Researcher: How does a binder cover a patch of hydrophobic side chains while satisfying the acidic residues around it? That is the problem posed by this DUF86 domain-containing protein from the Bacteroidota/Chlorobiota group.

The target sequence is MSKRKPDVYLQDILESIKHIQTFLDGVSENEFYKNVEKQDAVLRRLEIIGEAVKHLPEEIRENHPDIPWRQIAGIRDIIIHEYFGVTLEMIWVVTTEDILDLKTKVEELIKSNH

The starting 75-residue minibinder is SARKERRLRLLRAVRAEFAKFADGDADARRQVRTAERAIELVSRNDDDGLAEVNEAFMEFTFEGLIILNRLKAQQ

Structure prediction before any mutation:
């Protein structure tokens, strides 16, 4: 996937969110804390989201300041080899609750760019 | 609400983690202040769909985790 229209990167973000939802479907919070493979899969998708954000045109980011683009782009730099309990709990909350808001906002962005 | 209370507990826990580094690290001191501001925002607002509260929590979570992970690795 090379540099293309912004829609390509927005679709990458949307797909990654959907994958996170699939990975966590039917997974309890306690199961997530004990399952390093699920943790790594979620973090990998978050990294893909961050990379896609870095490729978005600055205009899109400036026109939608309600999305924390800079912080999302920084996700790629997270290397969590020794998770603290609060760290995993924050990841759980974001990926099961707040990411839905991001998904909605990205869906609206895709519609408005047509 | 339980969602609001959970977010407050998490913000306070992360603030406490940053406080451990605050005497020796300006980034940690700044994150303590950032966490305090996020706590104030969440505390004052109803968590029933206030988009600004949700956005602030997500923004702090991503930035805070990045910095905390770096600080812990330096120990």
């Amino acid at each position: 996937m090379s540099k293309r229209k912004p829609d390509v990167y927005l679709q990458d973000i949307l797909e990654s969110i959907k994958h996170i939802q699939t990975f966590l479907d039917g997974v309890s919070e306690n199961e997530f804390y004990k399952n390093v493979e699920k943790q790594d899969a979620v973090l990998r998708r978050l990294e893909i989201i961050g990379e896609a954000v870095k490729h978005l045109p600055e205009e899109i980011r400036e026109n939608h300041p309600d999305i924390p683009w800079r912080q999302i782009a920084g996700i790629r730099d997270i290397i969590i080899h020794e998770y603290f309990g609060v760290t995993l709990e924050m990841i759980w909350v974001v990926t099961t609750e707040d990411i839905l808001d991001l998904k909605t906002k990205v869906e609206e962005l895709i519609k408005s760019n047509h | 609400s339980a969602r609001k209370e959970r977010r407050l507990r998490l913000l306070r826990a992360v603030r406490a983690e940053f406080a451990k580094f605050a005497d020796g690290d300006a980034d940690a001191r700044r994150q303590v202040r950032t966490a305090e501001r996020a706590i104030e925002l969440v505390s004052r607002n109803d968590d029933d769909g206030l988009a600004e509260v949700n956005e602030a929590f997500m923004e702090f979570t991503f930035e805070g985790l990045i910095i905390l992970n770096r600080l812990k690795a330096q120990q």

Modeller: All the structures and binding outcomes here are computed, and none is measured. Each design alters the template, our best binder so far, and substitutions carry forward only if the design beats it.

Researcher: Binder R6, in helix 1, forms salt bridges with target E29 and E89, while F60, in helix 3, touches target M90. How does R6P with F60A compare with the template?

Modeller: It is predicted to bind far worse. No reliable complex emerges. Proline may disrupt the helix as well as removing the charge, but F60A could share the blame.

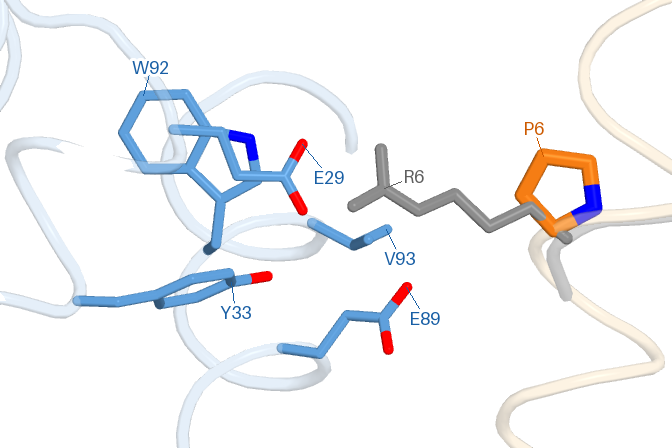
R6P overlaid on the earlier pose near target E29 and E89, with the old side chain gray, the new orange and target residues blue. Each close-up shows one of several predicted models, with close polar atoms joined by dashes; the text counts only contacts that most of the models share.

Researcher: In helix 3, E55 touches target D66 and L65 touches target T87. Is E55Q with L65Y harmful or helpful?

Modeller: Harmful, the predictions suggest. Q55 hydrogen-bonds to the target backbone and Y65 reaches target I78, but binder E59 loses its hydrogen bond to target Q71. The larger ring may shift the helix.

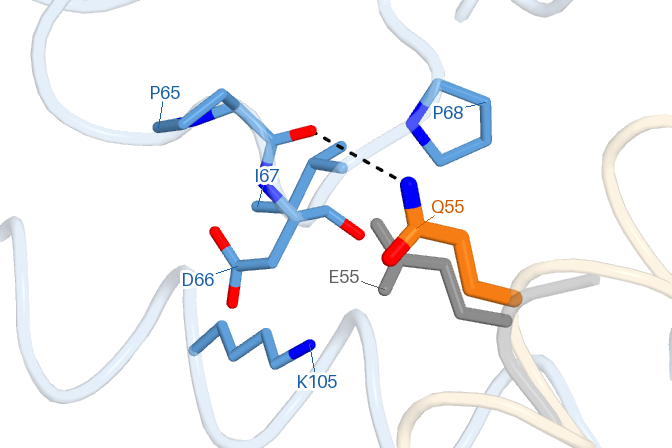
E55Q beside target P65, D66 and P68.

Researcher: Binder E5 has no steady partner, while E59 meets target P68 and Q71. Would E5A with E59R improve on the template?

Modeller: Yes, a predicted improvement, and both carry forward. R59 keeps the same contacts, and A5 still has none. Removing two negative charges plausibly suits this acidic site, though neither substitution is tested alone.

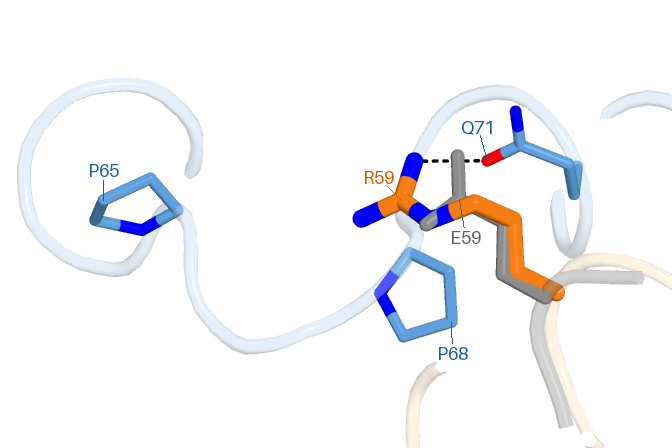
E59R beside target P68 and Q71.

Researcher: That R59 hydrogen-bonds to target Q71. How does binding compare after R59W?

Modeller: It is modelled as weaker. Tryptophan lies against target P68, I72 and L102 but loses Q71. Glutamate and arginine both make that hydrogen bond, so it may matter more than added hydrophobic contact.

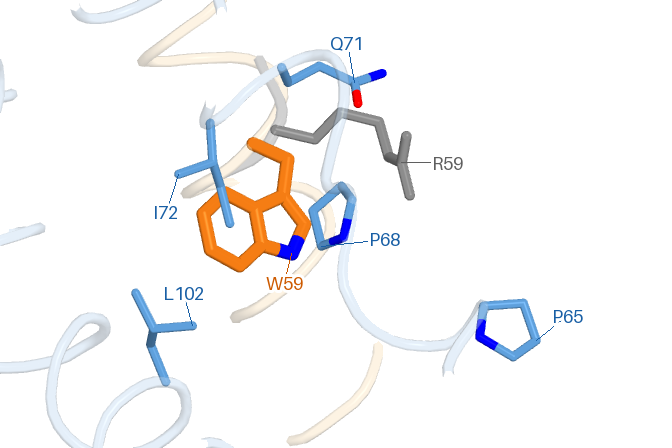
R59W among target P68, Q71, I72 and L102.

Researcher: Binder M58 rests against target P68, V94 and D98. Does M58W hurt or help?

Modeller: It hurts predicted binding greatly. W58 adds target I72, but helix 1 loses contacts with target V86 and F84. The rigid ring may wedge the surfaces apart.

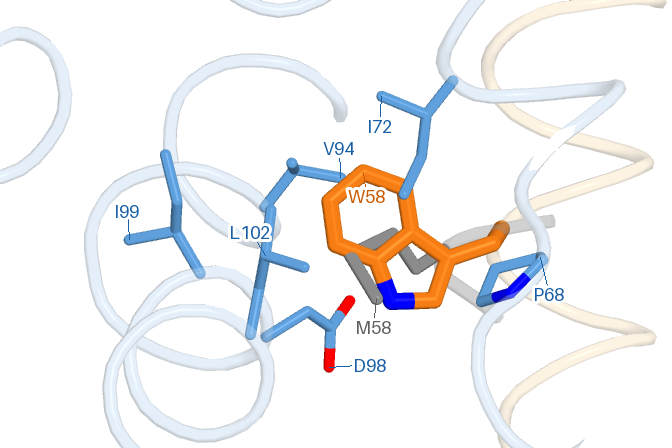
M58W among target P68, I72, V94 and D98.

Researcher: Binder A13 touches target V86, A51 grazes target D101, and E63 pairs with target R70. Would A13W, A51Y and E63N make a better template?

Modeller: No, a large predicted setback. W13 adds target Y83 and Y51 hydrogen-bonds to the backbone of target D66, while N63 loses the salt bridge. Either bulk or lost charge could be responsible.

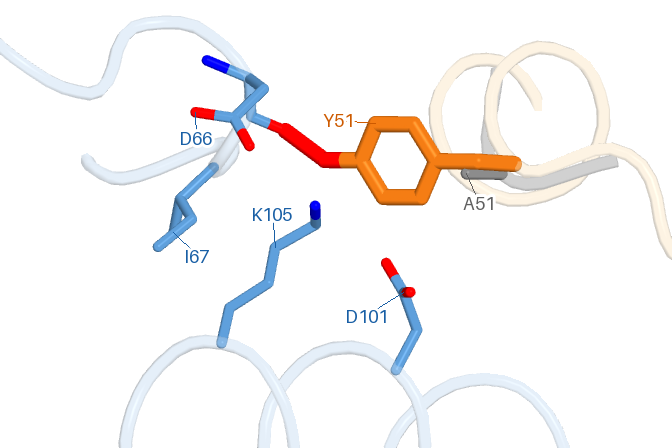
A51Y near target D66, D101 and K105.

Researcher: Binder R9 pairs with target E89, I66 covers target G74, I75 and I78, and K72 touches target F84. How do R9K, I66M and K72R fare together?

Modeller: Computed binding is worse. K9 hardly reaches target E89, M66 trades both target isoleucines for D77, and R72 moves to target Y83. Similar chemistry apparently does not guarantee a similar fit.

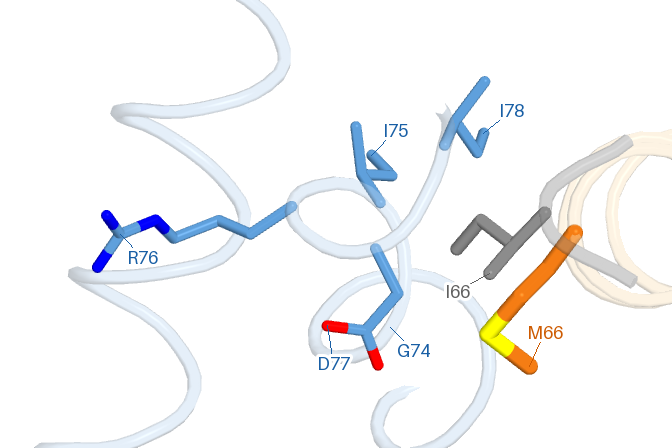
I66M near target G74, I75, D77 and I78.

Researcher: Binder E17 touches target F84. F62 sits among target L46, Q71, I72, I75 and V94, and L65 against target T87, M90 and I91. Are E17Q, F62L and L65F harmful or helpful?

Modeller: Very harmful, by prediction. Q17 keeps its contact, L62 loses target L46 and V94, and F65 exchanges target M90 for I78. The central hydrophobic fit probably suffers.

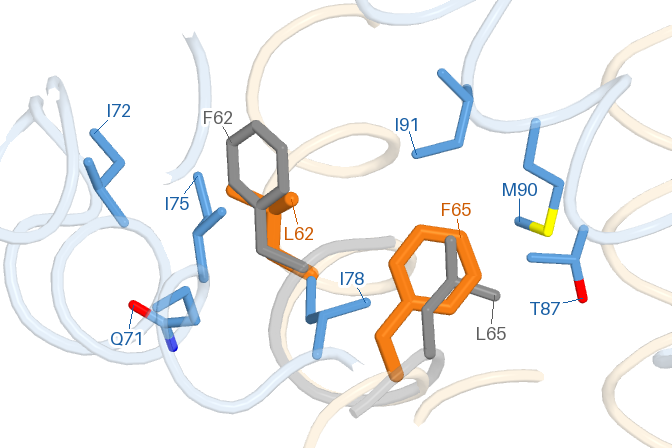
F62L and L65F near target I72, I75, I78 and M90.

Researcher: Would F62L improve the template if paired with E63L, which replaces the partner of target R70?

Modeller: No, a large setback in modelled binding. L62 again misses target L46 and V94, and L63 cannot form the salt bridge. Leucine may be too small at position 62, though it is never tested alone.

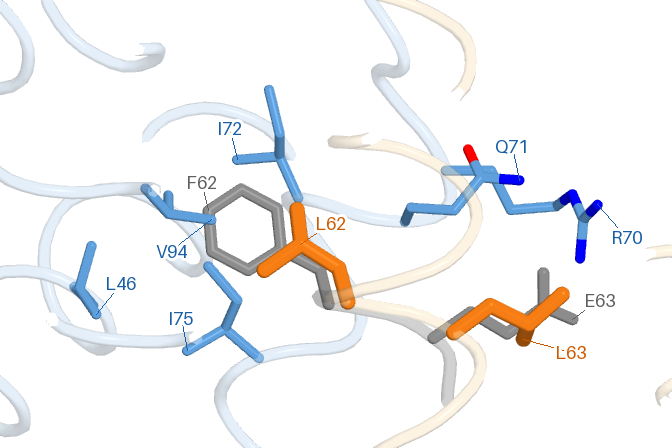
F62L and E63L near target L46, R70 and V94.

Researcher: Binder A13 and E17 touch target V86 and F84, and L65 meets target T87, M90 and I91. Where do A13N, E17Q and L65A leave binding?

Modeller: Far below the template, as predicted, with no dependable pose to inspect. Trimming leucine could leave a hydrophobic gap, but the three effects cannot be separated.

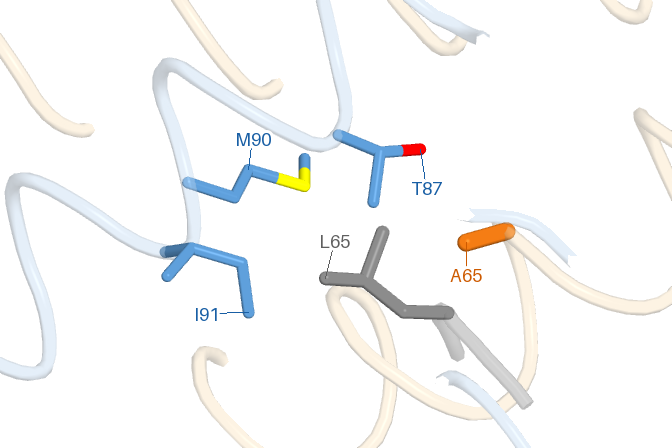
L65A with target T87, M90 and I91.

Researcher: Binder L10 contacts target V86, E89 and M90. Does L10V hurt or help alongside M58A and K72N, whose original residues meet target P68, V94, D98 and F84?

Modeller: Neither, judging by the prediction. V10 keeps only target E89, A58 only target D98, and N72 still touches target F84. Salt bridges rearrange, but the contacts do not clearly explain this tolerance.

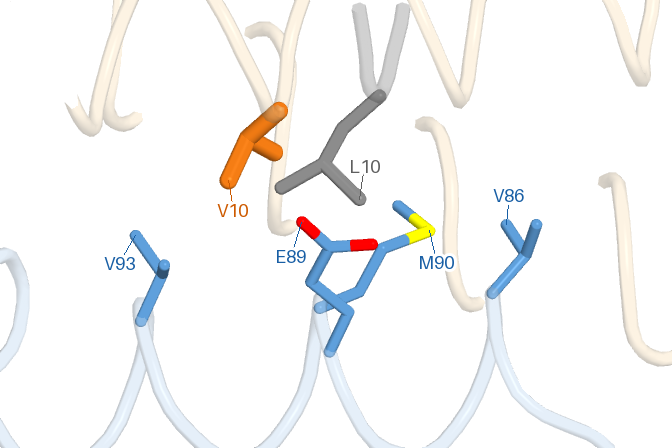
L10V near target V86, E89 and M90.

Researcher: Would L10W alone, replacing that leucine against target V86, E89 and M90, be an improvement?

Modeller: No, a large computed setback, and the binder finds no convincing placement. Since valine is tolerated in the previous design, tryptophan probably exceeds the available space.

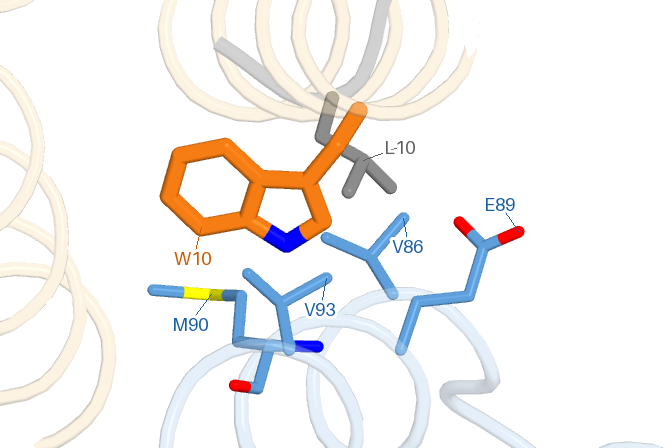
L10W with target V86, E89, M90 and V93.

Researcher: Binder T61 rests on target M90 and V94, and N69 hydrogen-bonds to the backbone of target D77 and I79. How does T61S with N69Q compare?

Modeller: It is expected to bind worse. Q69 preserves those bonds, while S61 only skims its partners, which suggests that threonine's methyl group is missed.

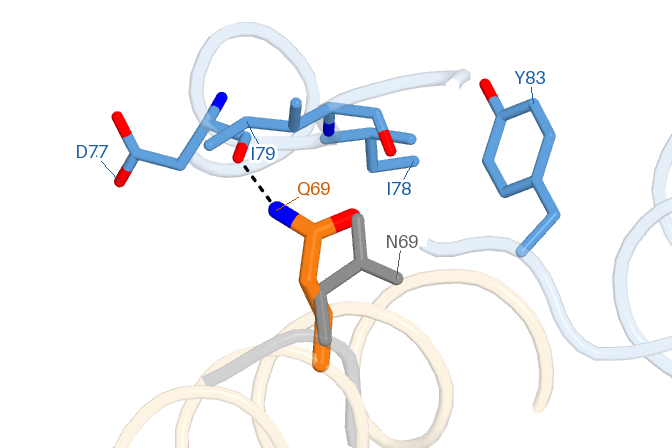
N69Q beside target D77, I78 and I79.

Researcher: Binder A13, in helix 1, touches target V86. Is A13R harmful or helpful?

Modeller: Very helpful, the prediction says, and this becomes the template. R13 keeps target V86 and adds a salt bridge to target E89. Binder R3 gains a bridge too, while R7 loses its own. Arginine's stem and charged tip seem suited to this boundary between hydrophobic and acidic surface.

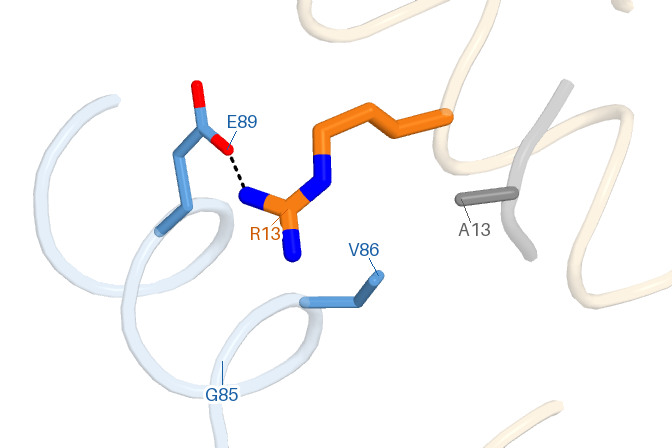
A13R beside target V86 and E89.

Researcher: Binder E63 pairs with target R70, and N69 now lies against target I78 and I80. Would adopting E63K with N69Q be progress?

Modeller: No, a large predicted step back. Q69 hydrogen-bonds to the backbone of target I79, but K63 has no stable contact. Reversing the charge near target R70 may contribute.

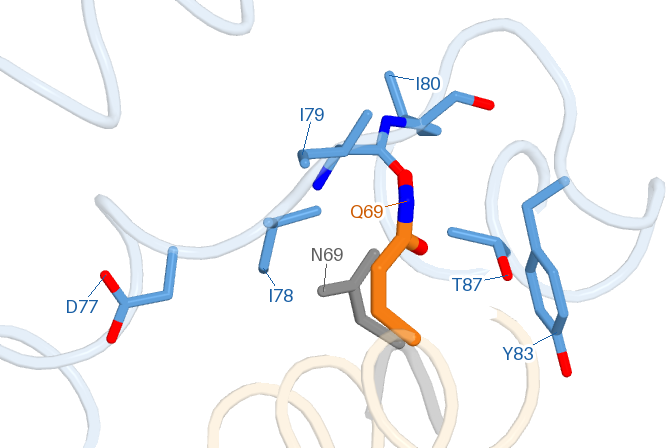
N69Q near target I78, I79 and I80.

Researcher: Binder V14 touches target V86 and M90, N54 touches target D101, and M58 spans target P68, D98, D101 and L102. How does binding compare after V14I, N54M and M58I?

Modeller: It is computed to be far worse. Without a trustworthy pose, crowding at position 14 or branching at 58 is only a guess.

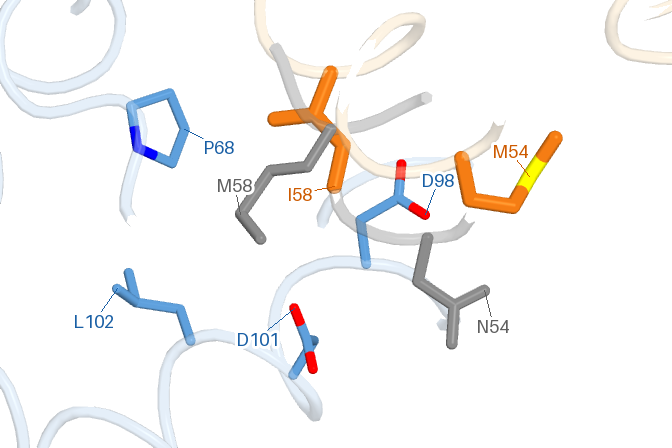
M58I and N54M with target P68, D98, D101 and L102.

Researcher: Binder R3 pairs with target E97 and D101, L10 meets target E89, M90 and V93, and L65 meets target I75, M90 and I91. Do R3H, L10G and L65F hurt or help?

Modeller: They hurt modelled binding badly. F65 widens its contacts, but H3 and G10 scarcely reach the target. A looser helix 1, perhaps destabilized by glycine, may outweigh any gain.

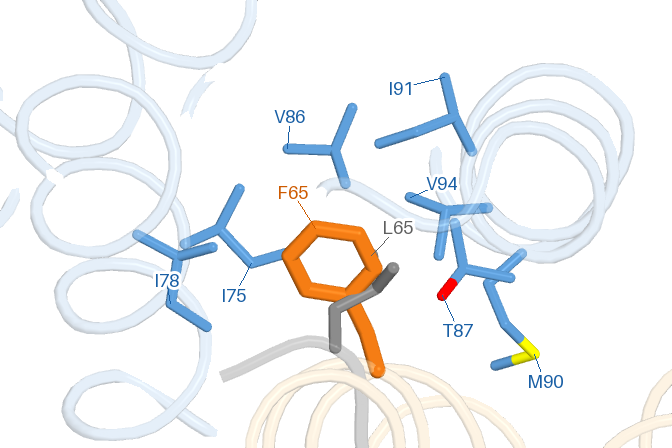
L65F among target I75, I78, V86, M90 and I91.

Researcher: Binder G64 just brushes target M90, and E63 has its bridge to target R70. Would E63K with G64S improve the template?

Modeller: No, the predicted change is lateral. K63 loses the bridge but keeps target Q71, and S64 settles against target M90, possibly compensating.

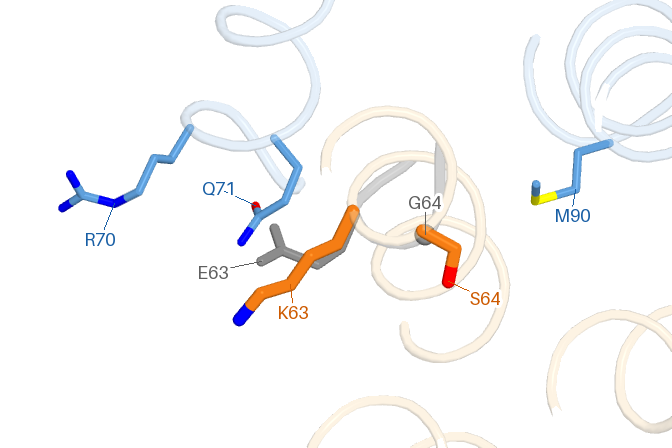
E63K and G64S near target R70, Q71 and M90.

Researcher: With the same starting contacts, and binder N69 against target I78 and I80, how do E63K, G64S and N69Q compare together?

Modeller: They are predicted to bind better, and all carry forward. Q69 hydrogen-bonds to target T87 and the backbone of target H81. Those bonds may explain the gain over E63K with G64S. Yet without G64S this combination fares far worse, so glutamine's benefit seems to depend on serine. S64 only grazes target M90, which leaves that dependence unexplained.

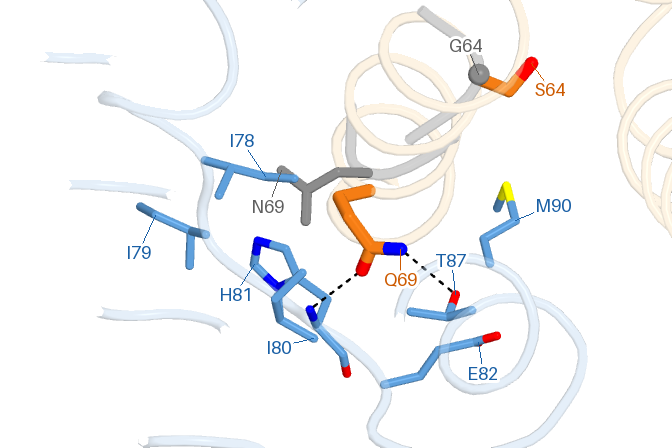
N69Q and G64S near target H81, T87 and M90.

Researcher: Which design is best overall?

Modeller: The one carrying E5A, A13R, E59R, E63K, G64S and N69Q. It is predicted to bind far better than the start, with a confidently modelled interface.

Its sequence is SARKARRLRLLRRVRAEFAKFADGDADARRQVRTAERAIELVSRNDDDGLAEVNEAFMRFTFKSLIILQRLKAQQ

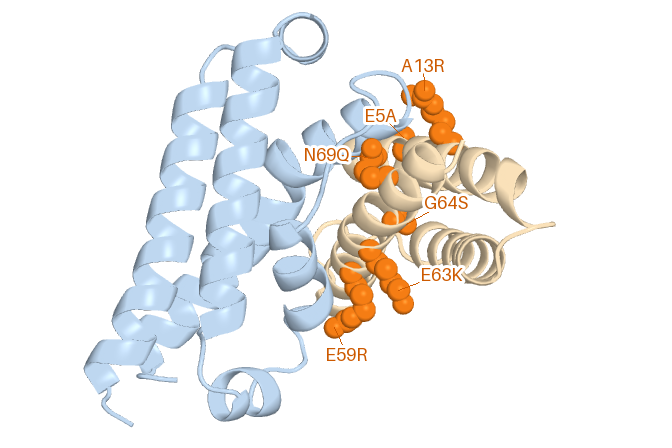
The final complex, with the target pale blue, the binder pale orange and side chains that differ from the start as orange spheres.

Researcher: What does this target want from a binder?

Modeller: The predictions favor a closely fitted hydrophobic center. Binder F62, L65 and I66 cover target I72, I75, I78, I91 and V94, while binder L10 and V14 meet target M90. Around that, they favor arginines at binder positions 3, 6 and 13, facing target D101, E29 and E89, with the clearest evidence for R13. They also favor a long polar residue at binder position 59, retaining T61, and Q69 together with S64.

They argue against tryptophan at binder positions 10, 58 and 59. Less certainly, because those substitutions come in groups, they discourage shrinking F62 or L65 and putting proline or glycine into helix 1.